An arginine stands at the end of a largely hydrophobic strand of the target, a cupin type-1 domain-containing protein from Acidobacteriota. Our 85-residue minibinder lies against this surface. All structures and outcomes here are computed predictions, and none has been measured.

Target: MPCGEQASTPPPGATPGGITHDSQTEGYVIVSGSGTLITGGHIVNGTSSAADSAVTKELNGPSCSGLIAGNDVVKRAVKTGDIIIIPAGVPHGWTDITDHVDYLSLRPSDHVLQAGYVHPAISKR

Starting binder: MKLYRFIVLRNGEPVDELILADGEVGVAYAGPLAIELRPDERARKLRVKVEADPDSPDKSAAPLSPRRMVLPLDAEEYEVDLIRR

Modelled complex:
């Protein structure tokens, strides 16, 4: 349920929309659009992903979503062709998306999927 | 058999998926890019090649030079990194 640091008053400058994945390293390849990618720091006032959800069990693993704060937060404007490595456990999120940002997430995790599995959000196609 | 998954996202939402077995080569054609992927379980690495798709009408990635990178398949320590051409 709760995860990350709990604070009744969030630190100044904490950024909403952050997430960590406990076990899933990602490589983003930016395909189109633009935005500012936030990485690093730690999650404040987080909520854990539901343990029994398909997203947790089959896509991202255990995850924590909340505010990103900390002295080691990095904000990067991205453009097409950029590749960003985001290790497991590192908070990340988007800000300043003016229209859209499309990207491929390369998942080097050794999480095992059965043949034929399709993430529910994709299978609706 | 282990399967390795690659997700296409828009604004943080999954919109497509590519699933590969060990040693299988796949290509995601995404906007102006061709992104070749090969999981290599013996080396415990994911091998990646990113280049401009010569057949794409969208030239926003030009003059992107081909880049290769290797990601660990295990959850091992490494740093956040930004790679630009």
């Amino acid at each position: 349920m709760p995860c990350g640091e709990q604070a009744s008053t969030p630190p100044p400058g904490a950024t909403p929309g952050g997430i960590t994945h406990d076990s899933q390293t990602e490589g983003y390849v930016i395909v189109s659009g633009s935005g500012t990618l936030i990485t690093g720091g730690h999650i404040v006032n987080g909520t854990s992903s539901a343990a029994d959800s398909a997203v947790t069990k089959e896509l991202n693993g255990p995850s924590c979503s909340g505010l990103i704060a900390g002295n080691d937060v990095v904000k990067r404007a991205v453009k097409t062709g950029d590749i960003i490595i985001i290790p497991a456990g590192v908070p990340h999120g988007w800000t300043d998306i003016t229209d859209h940002v499309d990207y491929l997430s390369l998942r080097p995790s050794d999480h095992v999927l059965q043949a034929g599995y399709v993430h529910p959000a994709i299978s609706k196609r | 058999m282990k399967l390795y998954r690659f997700i296409v996202l828009r604004n943080g939402e999954p919109v497509d998926e590519l699933i590969l077995a060990d040693g299988e080569v796949g290509v995601a054609y995404a906007g102006p890019l061709a992104i070749e992927l090969r999981p290599d379980e013996r080396a415990r690495k994911l091998r990646v090649k990113v280049e401009a798709d010569p057949d794409s009408p969208d030239k926003s990635a030009a003059p992107l030079s081909p880049r290769r990178m290797v990601l660990p398949l295990d959850a091992e320590e490494y740093e956040v990194d930004l790679i630009r051409r």

The binder's first strand pairs with the target strand leading to that arginine, R107. Its last strand pairs with the target around I83 and I85. Each mutant is built on the best design so far, called the baseline, and compared with it.

## Mutant 1: L82R

For L82R, the predicted strength of binding shrinks. The leucine, on the binder's last strand, rests against target R76, D82 and I84. Arginine finds no lasting partner, and the binder shifts. A positive charge probably suits neither the greasy I84 nor the similarly charged R76.

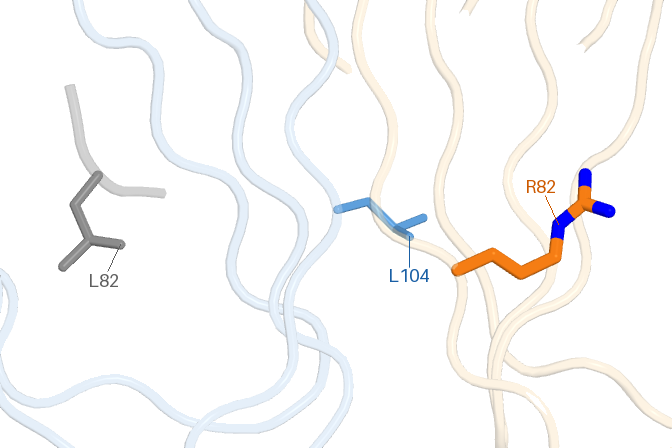
L82R near target L104, with the old side chain gray, the new one orange and the target blue. Dashes in these pictures mark polar contacts in a single prediction; the text goes by what most predictions agree on, which may be fewer bonds.

## Mutant 2: S60I

The expected effect of S60I on affinity is detrimental. This loop serine only grazes target T80, and isoleucine makes no stable contact. Packing on target V31 and I85 is lost elsewhere, but the local contacts do not explain why.

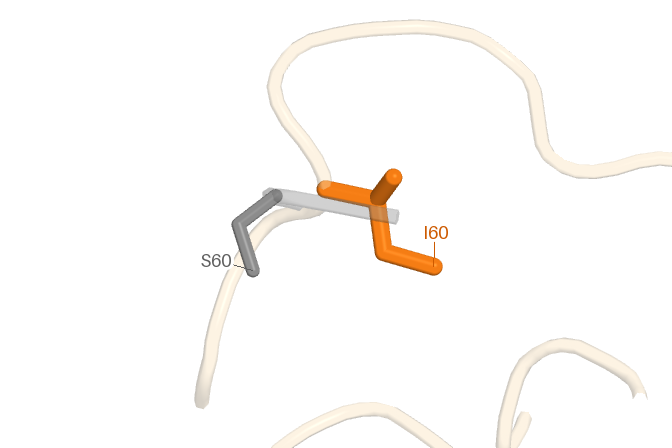
S60I, with no target residue close enough to draw.

## Mutant 3: Y78S+I83Q

Between the baseline and Y78S+I83Q, the better predicted binder is the baseline. The loop tyrosine covers target I85 and P87, while binder I83 packs and pairs backbones with target I83. Both polar replacements disengage, and the pose moves. Lost hydrophobic cover is a plausible cause, though we cannot divide the blame.

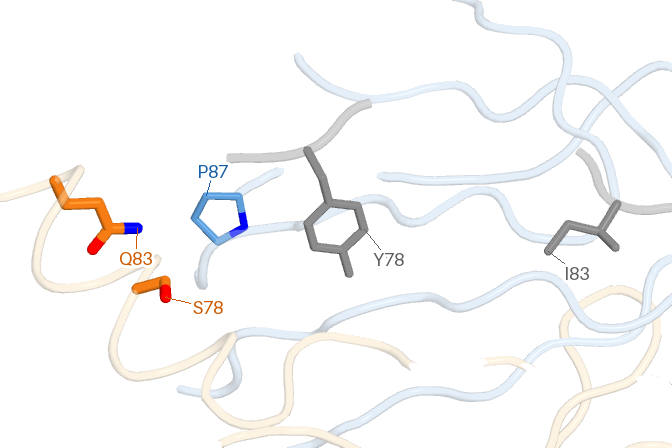
Y78S+I83Q with target P87.

## Mutant 4: R5Q

The R5Q mutant is predicted to associate more readily than the baseline. On the first strand, binder R5 hydrogen-bonds to the backbone of target E58 and L59 but sits near the positive R107. In a shifted pose, glutamine keeps the E58 bond, packs on R107 and pairs with its backbone. Removing repulsion probably helps. R5Q is carried forward.

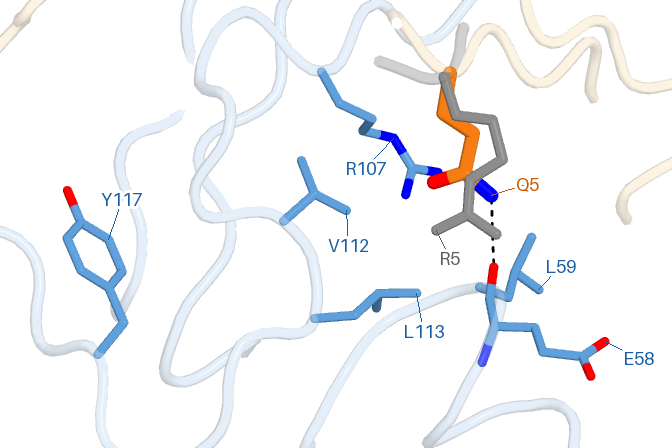
R5Q among target E58, L59, R107 and L113.

## Mutant 5: L33Y+L46D

With L33Y+L46D, predicted binding weakens sharply. Both strand leucines touch the target only lightly. Y33 now packs on target V31, while D46 loses the slight contact with target L104 and L106, and the binder moves. A charge beside these leucines may be costly, but neither change is tested alone.

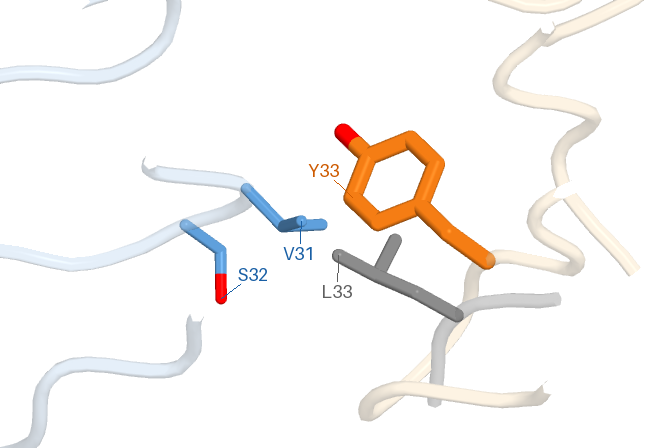
L33Y beside target V31 and S32.

## Mutant 6: R84L

The computed effect of R84L on affinity is strongly detrimental. Near the binder's end, R84 forms a salt bridge with target D82, despite the nearby positive K79. Leucine holds no contact, and the pose shifts. The bridge appears to be lost with nothing to replace it.

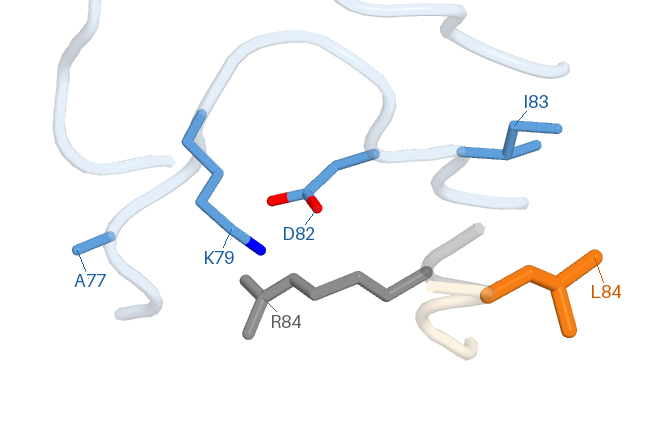
R84L with target K79, D82 and I83.

## Mutant 7: L9Y+I35L+L82V

Neither the baseline nor L9Y+I35L+L82V is the clearly better predicted binder. On the first strand, Y9 keeps leucine's packing and backbone pairing with target Y103, adding contact with S105 and a hydrogen bond to R107. Binder position 35 still touches target V31, while V82 keeps target R76 and I84 but loses D82. The baseline stays.

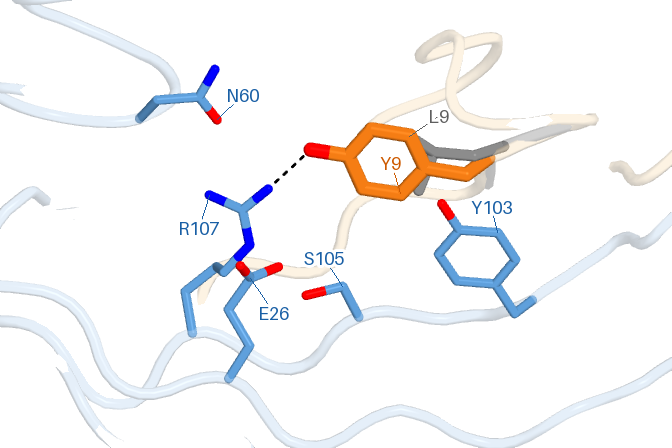
L9Y with target Y103, S105 and R107.

## Mutant 8: L9Y+E79P+L82V

L9Y+E79P+L82V is expected to associate less readily than the baseline. Binder Y9 and V82 repeat their contacts from the previous mutant, and the loop proline, like the glutamate, merely brushes target I85 and P87. The pose shifts, perhaps because proline constrains the loop, although I35L is also absent.

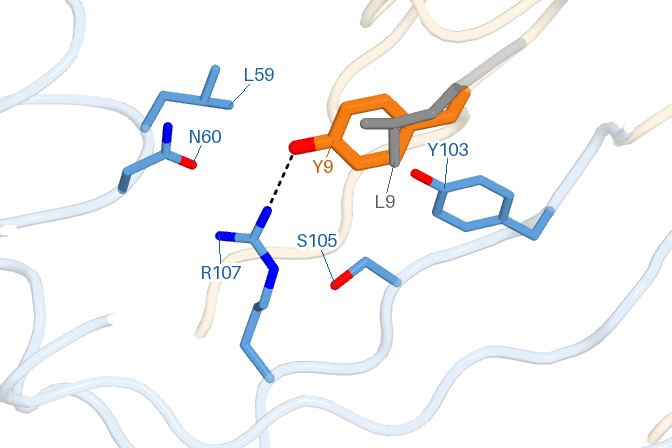
L9Y near target N60, Y103, S105 and R107.

## Mutant 9: L9Y

For L9Y alone, predicted binding falls steeply. The tyrosine lies against target Y103 and S105 but makes no hydrogen bond to R107, and binder G12 loses its bond to Y103. That R107 bond has appeared only alongside L82V, so the ring's fit seems to depend on the rest of the binder.

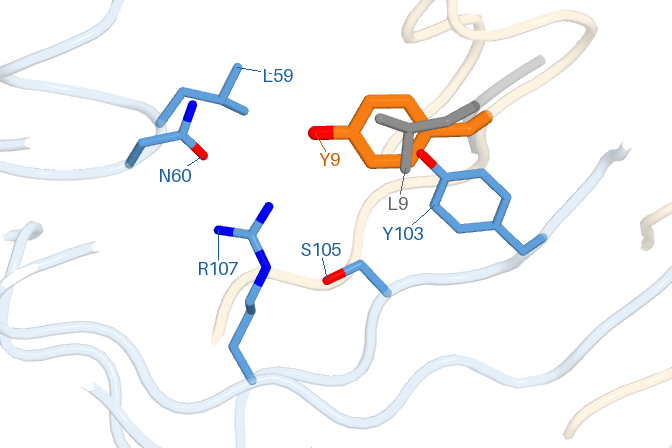
L9Y with target L59, Y103, S105 and R107.

## Mutant 10: L9Y+A75I+L82V

The modelled effect of L9Y+A75I+L82V on affinity is beneficial. Binder A75, in a loop, hardly reaches target P108, whereas isoleucine packs against T25, E26, I85, L106 and P108. Y9 again bonds to target R107, and V82 rests on target R76 and I84. Filling the space at position 75 is a likely contribution, though it is never isolated. All three changes enter the baseline.

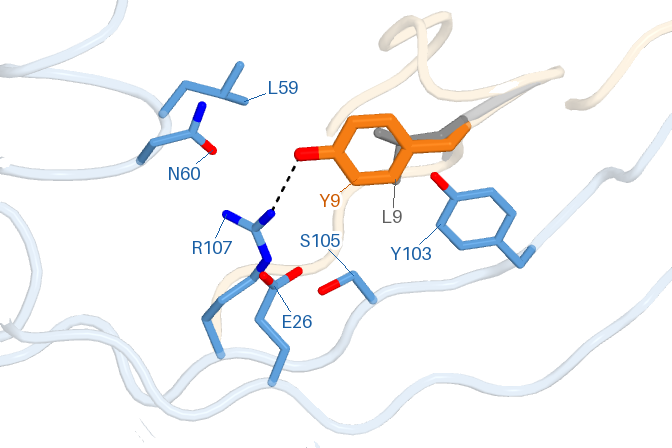
L9Y among target E26, Y103, S105 and R107.

## Mutant 11: I19V+R84L

Of the baseline and I19V+R84L, the mutant is the better predicted binder. On the second strand, V19 reaches target Y117, where isoleucine had no stable contact. L84 gives up the bridge to target D82, but now packs and pairs backbones with target I83. Binder D81 gains a salt bridge to target R76 and a hydrogen bond to T39.

The last strand appears to have slid by one residue. These new contacts may explain why R84L, so costly earlier, is accommodated here, though I19V and the altered baseline could both matter. Both changes are kept.

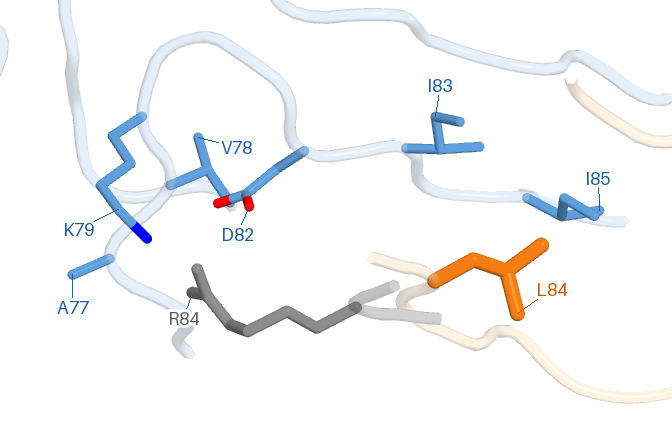
R84L with target K79, D82, I83 and I85.

## Mutant 12: D55E

D55E is predicted to associate about as readily as the baseline. The longer loop side chain turns a glancing contact with target R125 into a salt bridge. Water may compete for such a bridge, leaving little net gain. The baseline stays.

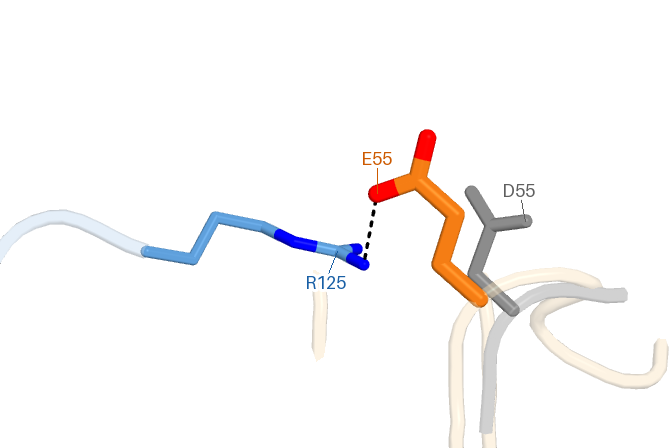
D55E with target R125.

## Mutant 13: Q5N+Y29I+L46A

For Q5N+Y29I+L46A, predicted binding strength holds about level. N5 keeps its backbone pairing with target R107 but loses the E58 bond. Binder strand positions 29 and 46 let go of target R125 and L106, respectively. New packing on target L104 may compensate. None of the changes is kept.

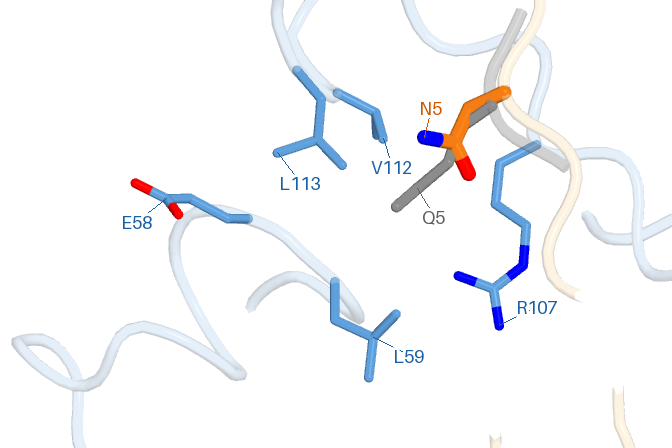
Q5N among target E58, R107, V112 and L113.

## Mutant 14: V82L

No appreciable effect on affinity is expected from V82L. Binder position 82 now packs and pairs backbones with target I85, and leucine does both as valine does. Either hydrophobic side chain seems sufficient, and valine stays.

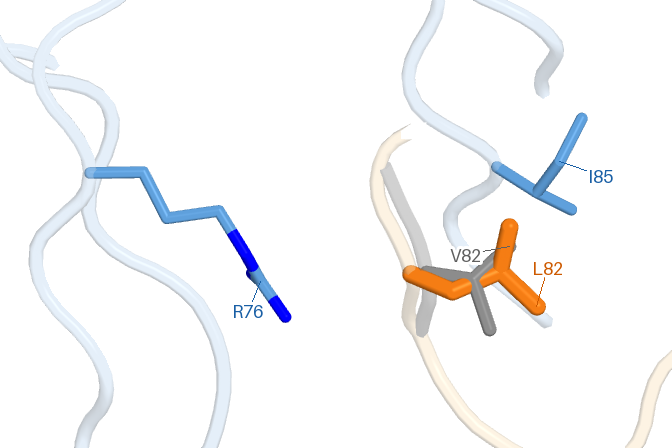
V82L with target R76 and I85.

## Mutant 15: E79K

Between the baseline and E79K, the predictions favor neither. Both loop side chains only skim target P87, which probably explains why reversing the charge matters little. The baseline is unchanged.

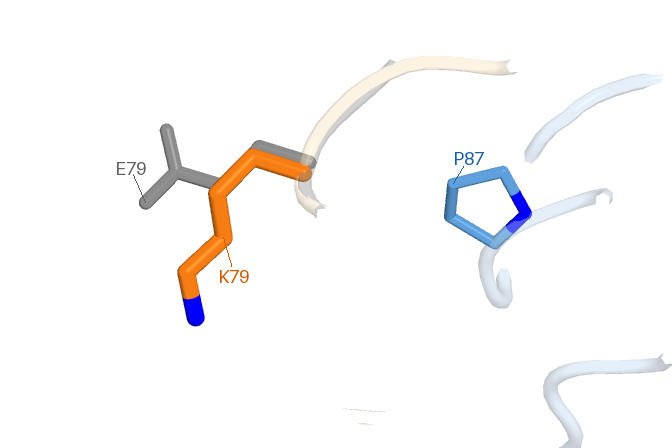
E79K beside target P87.

## Mutant 16: L3I+I7V+E17N

L3I+I7V+E17N is modelled to associate about as readily as the baseline. Near the binder's start, I3 trades target Q114 and A115 for L113 and a backbone pairing with S109. V7 loses target L59 but stays paired with S105. N17, on the second strand, keeps its bond to the backbone of target H119 with less packing. Gains and losses may cancel, and the baseline stays.

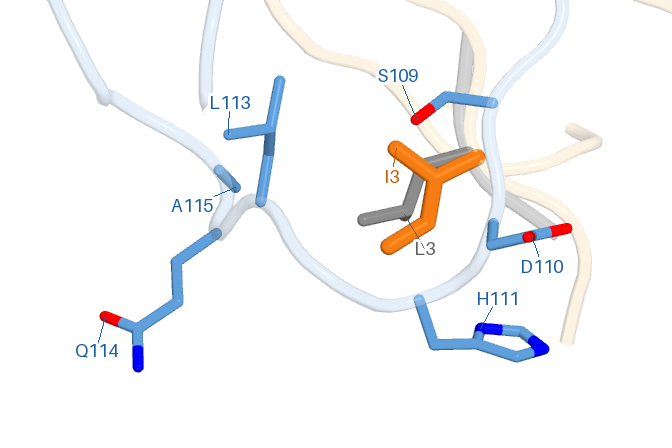
L3I near target S109, L113, Q114 and A115.

## What the target wants

The best design is mutant 11, which carries R5Q+L9Y+I19V+A75I+L82V+R84L. It is predicted to bind far better than the start, with a confidently modelled interface.

Final binder: MKLYQFIVYRNGEPVDELVLADGEVGVAYAGPLAIELRPDERARKLRVKVEADPDSPDKSAAPLSPRRMVLPLDIEEYEVDVILR

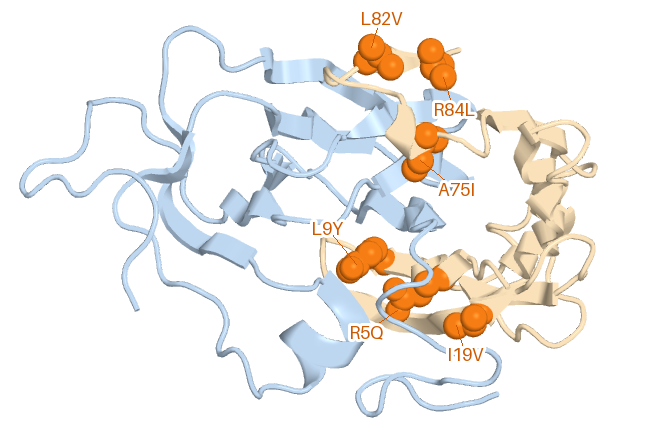
The final complex, target pale blue and binder pale orange, with side chains that differ from the start as orange spheres.

The predictions favor backbone pairing along two target strands. Binder positions 5, 7, 9 and 11 pair with target R107, S105, Y103 and V101, while positions 82 and 84 pair with target I85 and I83.

On the binder, they favor a neutral amide at 5, a branched hydrophobic residue at 75, and valine or leucine at 82. Tyrosine at 9 and leucine at 84 suit the final combination, but each is predicted to be very costly alone on an earlier baseline. Binder R10 and D81 supply salt bridges to target D82's counterparts on the two strands' flanks, namely D102 and R76, while charge changes at binder 79 or an extra bridge from 55 matter little.

The predictions discourage arginine at binder 5 or 82, where it faces target arginines, and isoleucine at 60. Less certainly, since these changes come in groups, they discourage aspartate at 46, proline at 79 and polar replacements at 78 and 83.